User: The target is a DNA-binding XRE family transcriptional regulator from an unclassified Sphingomonas, possibly just one domain of it.

Target sequence: MILIVRGATGNIAVDATAMDVRQRLGQNIRRLRRARGLAQEKFALQFGIDRTYVSGIERGARNPTVTIVQRFADALEVPIAELFAEHE

Starting antibody Fv, numbered sequentially along each chain: VH: QVQLVQSGAEVKKPGASVKVSCKASGYTFTKHTLNWVRQATGQGLEWMGGMNLRSGIKGYAQKFQGRVTMTTNTAISTAYMELSSLRSEDTAVYYCVRTGYVYSGGRISSWLDPWGQGTLVTVSS VL: QSVLTQPPSASGTPGQRVTISCSGSSSNIGRRDVSWYQQLPGTAPKLLIYSNNKRPSGVPDRFSGSKSGTSASLAIGGLQSEDEADYYCAAGDGGLITSWVFGGGTRLTVL

Co-folded model of the target and the binder:
């Protein structure tokens, strides 16, 4: 993890946590989906969203809106914070 | 005190429909899944379907797919289950029941609590 | 037929310990937590055990639950006449909306 901090108008510090956040979201969604015994295809169908989009989120390749994240939390019956919890 | 209060007993003829209401109090109605479970006299419990009120997603047991409809009126914290094309085998006590849950250690655990008092539906000619 | 298998009946004398088994599969008990329900004659089921082995407030500690693999067990110690009831196990079985599956019920007689 490389942190770059510059003066008032320079580069903003690059925090690898931003990439970790999308990966953490995806890992938590995958974990909660698998705990229900659901393949991605069936989950996407029942959730009402494209499977490719679900796959992208689970891999950390997508940056969904806060509203989309809330929809996942509602469907999976967890607090929105649980989707960002650390479960190493 | 968390409570589910159901509508009264119904007597129906074969081929009719019945709609059972379930009024919730003592908890945030829209934060839990509500289920419908029935029990024929002297028989076991049978899950019919559930509705996740946070997401609006519904699920029905395959046996009841096409005959059961679950709806809500969130303004009065009330759920409804309608069963159509009734036949004598549908004579049973119908329960609404909330899904309770807890999150701990990255796991979800859920159970059924509380149960409504039950609504007897009798189907006879 | 019930998805979860329970003995249809059980019995004991006051003060004894009785166990009621519940057998399922990898799609339900093997993946999801078990809950138990007591049903007295003419009443709605009442939650007795949740999360495999936890008691809600008001349930005596002589009731206990356990789970191993795809099976679960309810134990009732210090059996009392008021324990005479039907007992059901339940677990979730797939779906984004949890599909609940139940045992066939065990009628407990206190002799």
């Amino acid at each position: 993890m490389i942190l770059i901090v510059r003066g008032a108008t320079g580069n903003i510090a690059v925090d690898a946590t931003a990439m970790d956040v999308r990966q953490r979201l995806g890992q938590n969604i995958r974990r909660l989906r698998r705990a229900r015994g659901l393949a991605q295809e069936k989950f996407a169908l029942q959730f009402g969203i494209d499977r490719t989009y679900v796959s992208g989120i689970e891999r950390g390749a997508r940056n969904p809106t806060v509203t989309i994240v809330q929809r996942f939390a509602d469907a999976l019956e967890v607090p929105i914070a649980e989707l960002f919890a650390e479960h190493e | 005190q968390v409570q589910l209060v159901q509508s009264g007993a119904e007597v129906k003829k074969p081929g009719a429909s019945v709609k059972v209401s379930c009024k919730a109090s003592g908890y945030t109605f829209t934060k839990h899944t509500l289920n419908w479970v029935r029990q024929a006299t002297g028989q076991g419990l049978e899950w019919m379907g559930g509705m996740n009120l946070r997401s609006g997603i519904k699920g029905y047991a395959q046996k009841f797919q096409g005959r059961v409809t679950m709806t809500t009126n969130t303004a009065i914290s009330t759920a409804y289950m309608e069963l159509s094309s009734l036949r004598s085998e549908d004579t049973a006590v119908y329960y609404c029941v909330r899904t309770g849950y807890v999150y701990s250690g990255g796991r979800i655990s859920s159970w059924l609590d509380p149960w409504g008092q039950g609504t007897l539906v009798t189907v006879s000619s | 037929q019930s998805v979860l298998t329970q003995p249809p009946s059980a019995s004991g004398t006051p003060g004894q310990r009785v166990t009621i088994s519940c057998s399922g599969s990898s799609s339900n008990i093997g993946r999801r937590d078990v809950s138990w329900y007591q049903q007295l004659p003419g009443t709605a089921p009442k939650l007795l055990i949740y999360s495999n082995n936890k008691r809600p407030s008001g349930v005596p500690d002589r009731f206990s639950g356990s789970k191993s693999g795809t099976s679960a067990s309810l134990a009732i110690g210090g059996l009392q006449s008021e324990d005479e009831a039907d007992y059901y196990c339940a677990a979730g079985d797939g779906g984004l909306i949890t599909s609940w599956v139940f045992g066939g019920g065990t009628r407990l007689t206190v002799l």

Reply: The structures here are models, and every effect on binding is a prediction drawn from them, not a measurement.

User: In the first round, does light R32Y improve complementarity with the target?

Reply: Yes, predicted binding improves, making this the incumbent. The arginine in CDR-L1 sits near target R36, positive beside positive. Tyrosine removes that charge and hydrogen-bonds to the R36 backbone, plausibly trading repulsion for attraction. Light G95 also gains a backbone hydrogen bond to target R36, and heavy I57 now rests against target A75.

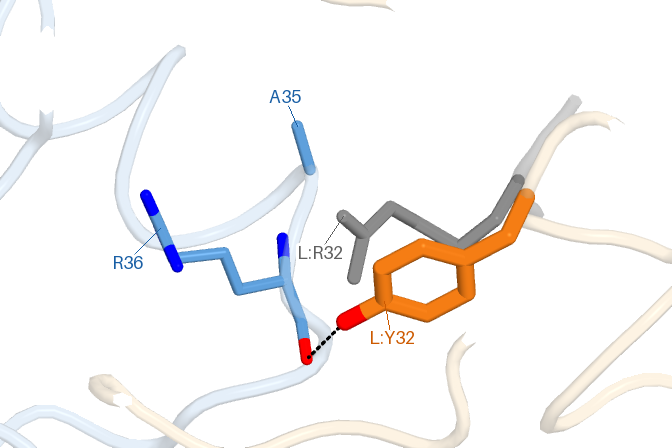
Light R32Y near target A35 and R36, with the old side chain gray, the new one orange and target residues blue. Only one of the repeated predictions is pictured each time, with dashes for its possible hydrogen bonds; the text counts only contacts that most of the models share.

User: Will the target be bound less tightly after heavy T33G + light Y32F + light L96E?

Reply: Yes, far less tightly by prediction, and no reliable pose emerges. The changes remove the hydroxyls with which heavy T33 bonds to target E77 and light Y32 presumably bonds to target R36. They also put a charge where light L96, in CDR-L3, nestles among target L38, F43, Q46, F47 and A75. Any of these could be costly.

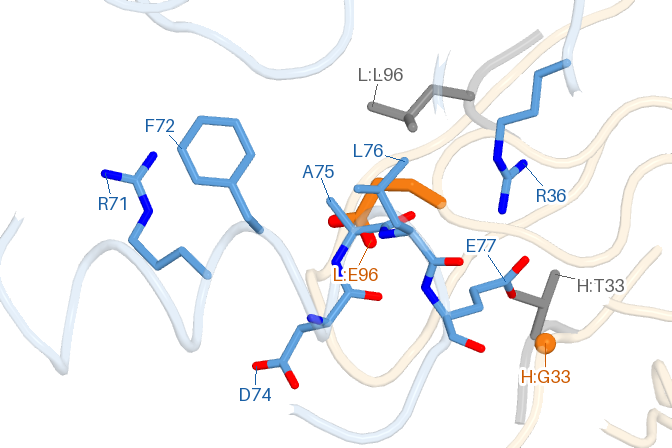
Light L96E and heavy T33G laid onto the earlier pose, with target R36, A75 and E77 among the residues drawn.

User: Does heavy Y101T + heavy I108L make this a weaker binder?

Reply: No, a stronger one in the model, and both CDR-H3 changes are kept. Heavy Y101 has no consistent contact, while threonine grazes target E77. Heavy I108 packs against E77, while leucine only brushes target R36, L76 and E77. Heavy S55 gains contact with target A75, but these small shifts don't clearly explain the gain.

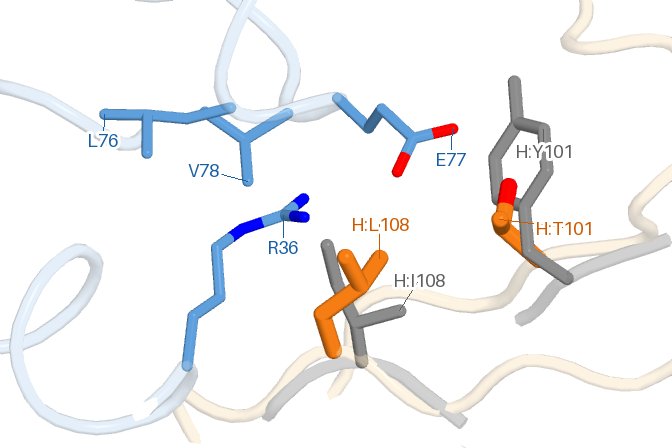
Heavy I108L and Y101T beside target R36, L76, E77 and V78.

User: Can you tell me whether heavy G105R damages the interface?

Reply: No, predicted binding holds about level. The glycine makes no lasting contact and arginine only skims target H87, so this CDR-H3 position seems peripheral. The incumbent keeps glycine.

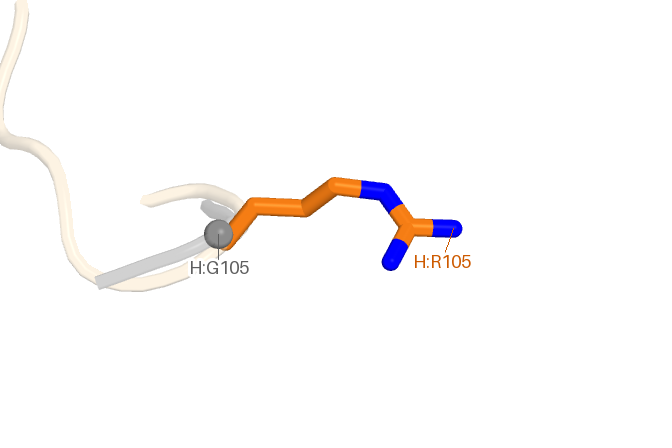
Heavy G105R, with no target residue close enough to draw.

User: Does heavy R54L + heavy Y103R + light Y32E compromise binding relative to the incumbent?

Reply: Yes, severely in the prediction, and the placement becomes uncertain. In the incumbent, heavy R54 in CDR-H2 forms a salt bridge with target D74 and bonds to the backbone of target A73 and V78. Heavy Y103 bonds to target R31 and lies against target V78, P79 and E82, and light Y32 holds the target R36 backbone. Leucine cannot form that bridge, and both aromatic rings give way to charges, so the blame cannot be divided.

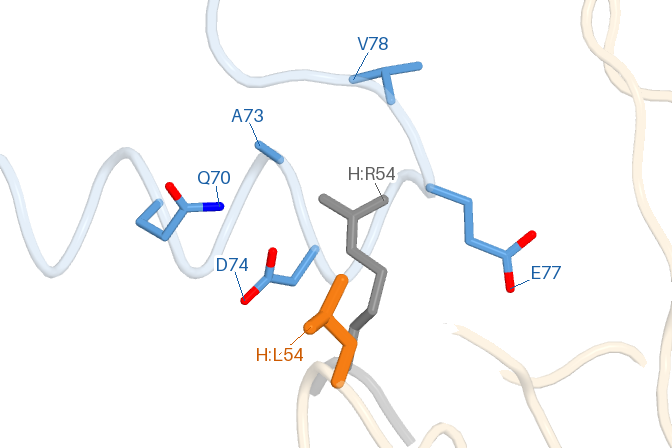
Heavy R54L near target A73, D74, E77 and V78.

User: Does heavy Y103N + light R31H + light L96Y improve the fit to the target?

Reply: No, computed binding worsens sharply, leaving no trustworthy pose. Light R31 normally lies along target A35, R36 and G37 and bonds to the target R34 backbone, which the shorter histidine may not reach. Asparagine offers less surface to target V78 and P79, and tyrosine may crowd the leucine's site by target F43 and F47.

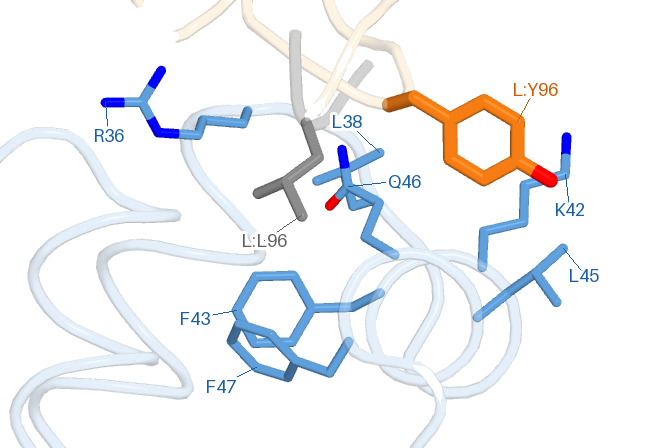
Light L96Y with target R36, L38, F43, Q46 and F47 among its neighbors.

User: Will the target be held less tightly after heavy R54Y + heavy L108V + light L96M?

Reply: Yes, predicted binding is much looser, and the model cannot settle on a pose. Tyrosine lacks the charge that pairs with target D74, valine shortens an already marginal contact, and methionine swaps a branched side chain for a flexible one. The changes look moderate, but together they are poorly tolerated.

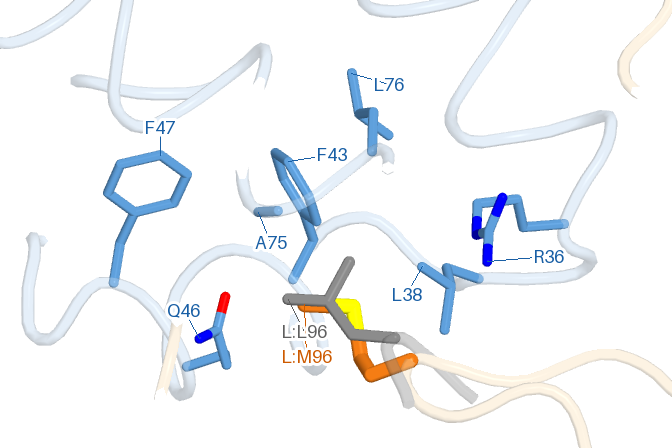
Light L96M among target L38, F43, Q46, F47 and A75.

User: Does heavy R54K + heavy S55A + heavy T101S weaken the binder?

Reply: No, it is predicted to be stronger and becomes the incumbent. Lysine keeps the salt bridge to target D74 but drops arginine's backbone bonds. Alanine still sits against target D74 and A75, and its backbone now bonds to target R71. Serine loses threonine's faint touch on target E77.

Elsewhere, heavy Y103 switches its hydrogen bond from target R31 to E82, and heavy L108 settles against target E77. The bonds from heavy T33 to target E77 and heavy G106 to target R31 disappear. CDR-H2 may be seated better, though no single change can take the credit.

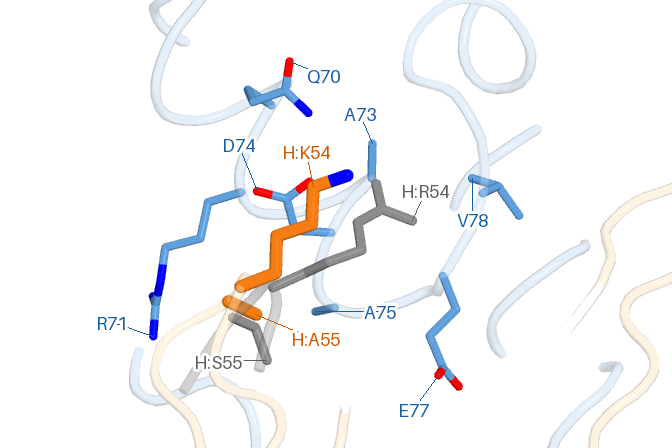
Heavy R54K and S55A near target R71, D74, A75 and V78.

User: Would you say light R31D + light Y32K + light G95M damages the interface?

Reply: Yes, binding likely suffers greatly, with no dependable pose predicted. All these positions engage the stretch around target R36. Aspartate shortens light R31 and reverses its charge, lysine restores a positive charge near target R36, and methionine adds bulk where the glycine's backbone bonds to that same arginine.

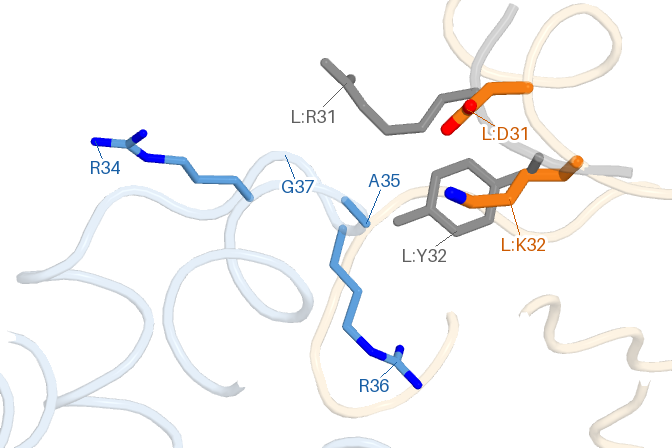
Light R31D and Y32K beside target R34, A35, R36 and G37.

User: Does heavy K54E + heavy G56N + light G94A compromise binding?

Reply: Yes, heavily by prediction, and the pose is unresolved. Glutamate replaces the partner of target D74 with a like charge, a plausible cause. However, heavy G56 and light G94, which only graze target R71 and R36 respectively, may matter for loop shape.

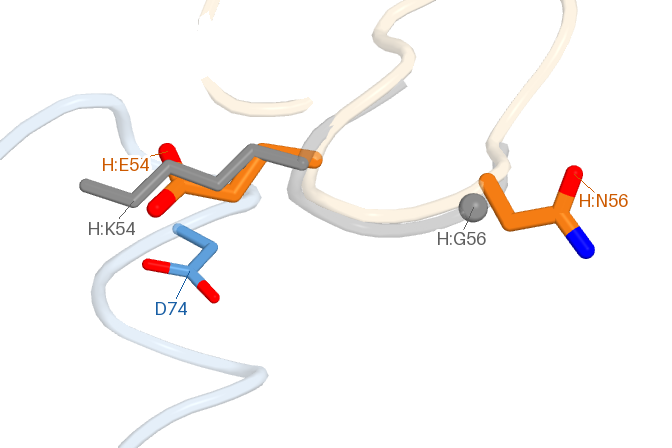
Heavy K54E and G56N laid onto the earlier pose, near target D74.

User: Does heavy K54L by itself improve complementarity?

Reply: No, predicted binding worsens, so lysine stays. Leucine still lies against target D74, but the salt bridge is gone. Because this change stands alone, it is good evidence that the positive charge contributes something that packing cannot replace.

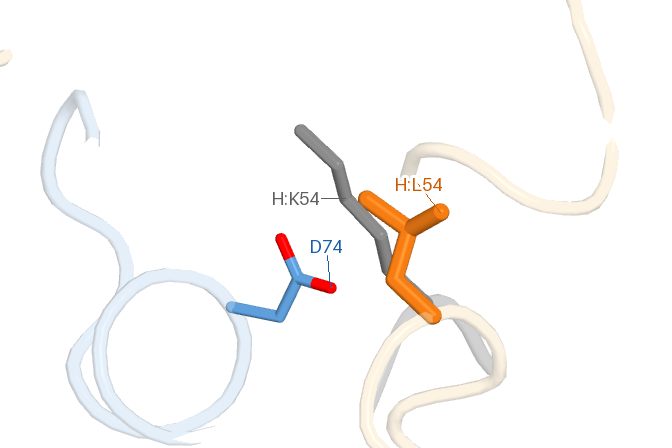
Heavy K54L next to target D74.

User: Will the target be bound less tightly after heavy Y103W + light G94N + light L96H?

Reply: Yes, far less tightly in the model. Tryptophan keeps the packing on target V78, P79 and E82 without the hydrogen bond, and asparagine makes firmer contact with target R36. Histidine touches target K42 and bonds to target Q46, but abandons leucine's contacts with target L38, F43, F47 and A75. That lost hydrophobic packing is a likely cost. Light R31 and heavy A55 also lose contacts, and a new bond from light T98 to target E77 does not compensate.

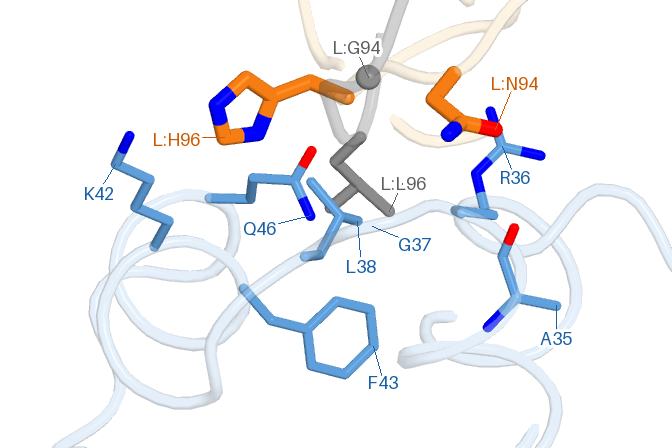
Light L96H and G94N near target R36, L38, K42, F43 and Q46.

User: Does heavy A55G + light L96F make this a weaker binder?

Reply: Yes, a much weaker one by prediction. Glycine loses the backbone bond to target R71 and hardly reaches target D74 and A75. Phenylalanine keeps leucine's packing partners but loses the backbone bond to target Q46. Light G95 gains a bond between its backbone and that of target R36, while light R31 leaves target G37. Either a looser CDR-H2 or an oversized ring could be responsible.

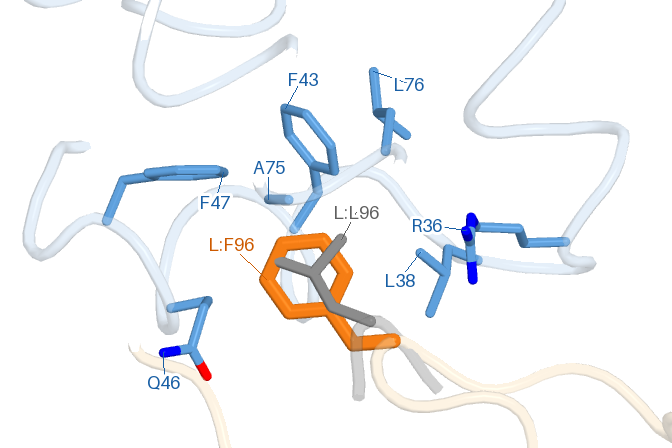
Light L96F among target L38, F43, Q46, F47 and A75.

User: Can you tell me whether heavy K54T + heavy L108R + light G95K damages the interface?

Reply: Yes, predicted binding suffers badly, and no convincing placement is found. Threonine cannot form the salt bridge to target D74. Arginine might seem a good partner for target E77, which heavy L108 contacts, but both it and the new lysine could bring positive charge close to target R36.

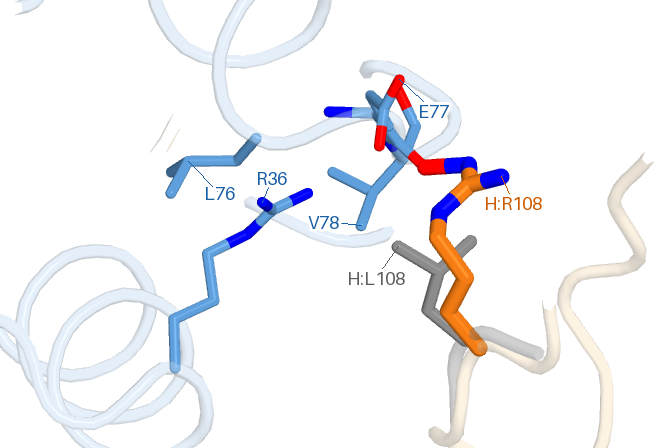
Heavy L108R beside target R36, L76, E77 and V78.

User: Does heavy I57L + heavy Y103N + light Y32V compromise binding relative to the incumbent?

Reply: Yes, the prediction is worse. Leucine gives up isoleucine's packing on target F47 and only skims target Q46 and A75. Asparagine leaves target V78, P79 and E82 to brush L32 and A35, while valine loses the bond to target R36. Heavy T33 and N52 find new bonds, but the N52 bond to target D74 goes, as do heavy A55 and L108 contacts. The binder appears to shift as its packing thins.

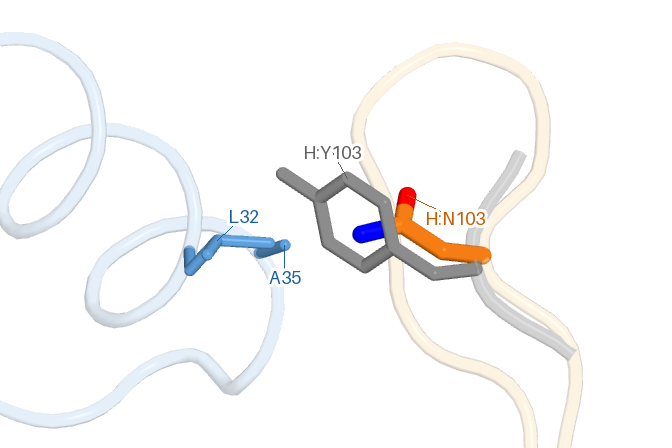
Heavy Y103N near target L32 and A35, with the old binder laid onto the new pose.

User: Does heavy Y103W alone improve complementarity?

Reply: No, predicted binding is essentially unchanged, so tyrosine stays. Tryptophan loses the hydrogen bond to target E82, yet still covers target V78, P79 and E82 and also reaches target L32. Aromatic packing seems to matter more here than the hydroxyl. This also points to the light-chain changes as the trouble in Y103W's earlier combination.

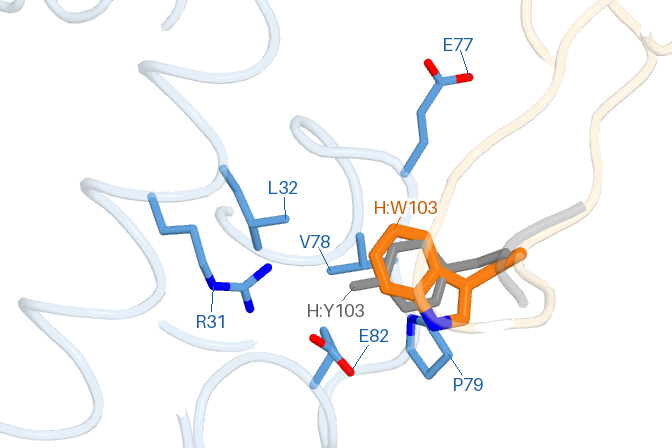
Heavy Y103W near target L32, V78, P79 and E82.

User: Will the target be held less tightly after heavy K54R + heavy S101Y + light T98I?

Reply: Yes, much less tightly according to the model. Arginine keeps the bridge to target D74 and regains contact with target E77 and the V78 backbone. Neither serine nor tyrosine engages the target consistently. Isoleucine presses on target R36, which threonine only grazes, and heavy A55 loses its bond to target R71. The contacts don't explain so large a drop.

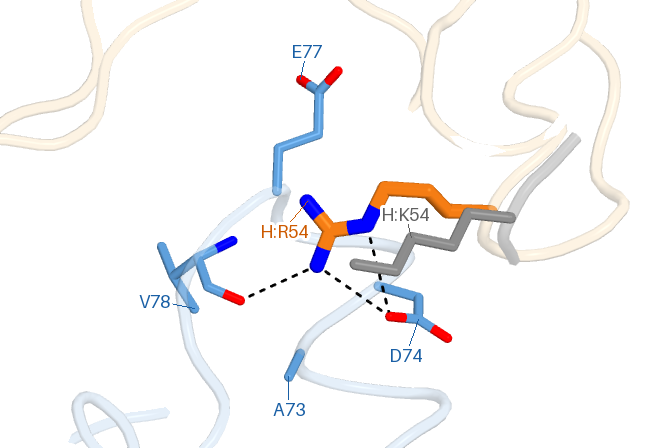
Heavy K54R beside target A73, D74, E77 and V78.

User: Does light G95L + light L96R weaken the binder?

Reply: Yes, it is predicted to be far weaker, with no credible pose. Both original residues use their backbones to bond to target R36. Leucine adds bulk at the glycine, and arginine brings charge to the hydrophobic patch around target F43 and F47, so either could unseat CDR-L3.

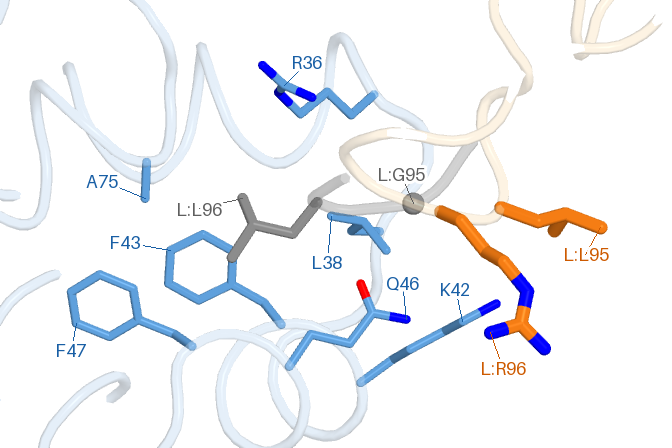
Light L96R and G95L laid onto the earlier pose, near target R36, L38, F43 and F47.

User: Which design comes out best, then?

Reply: The incumbent from round eight, which differs from the start by heavy R54K + heavy S55A + heavy Y101S + heavy I108L + light R32Y. It is predicted to bind far better than the start, with a confidently modelled interface.

Final sequence: VH: QVQLVQSGAEVKKPGASVKVSCKASGYTFTKHTLNWVRQATGQGLEWMGGMNLKAGIKGYAQKFQGRVTMTTNTAISTAYMELSSLRSEDTAVYYCVRTGSVYSGGRLSSWLDPWGQGTLVTVSS VL: QSVLTQPPSASGTPGQRVTISCSGSSSNIGRYDVSWYQQLPGTAPKLLIYSNNKRPSGVPDRFSGSKSGTSASLAIGGLQSEDEADYYCAAGDGGLITSWVFGGGTRLTVL

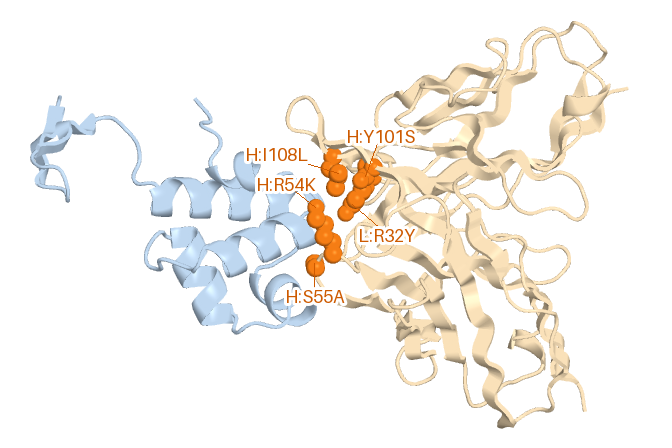
The final complex, with the target pale blue, the binder pale orange and side chains that differ from the start as orange spheres.

User: What does this target want from a binder?

Reply: The predictions favor a positive side chain at heavy 54 to pair with target D74, and a neutral tyrosine at light 32 to bond to the target R36 backbone. Heavy 103 suits an aromatic ring over target V78 and P79, with tyrosine and tryptophan about equal.

They also favor leucine at light 96, against target L38, F43, F47 and A75, with its backbone bonding to target R36 and Q46. Every replacement there fares far worse, though always alongside other changes. Supporting contacts come from light R31 and G95 around target R36, heavy N52 and A55 around target D74, heavy I57 on target F47 and heavy L108 on target E77.

The predictions argue most directly against losing the charge at heavy 54 or keeping arginine at light 32. More tentatively, they discourage bulk at light 95, polar or larger side chains at light 96, and giving up the ring at heavy 103.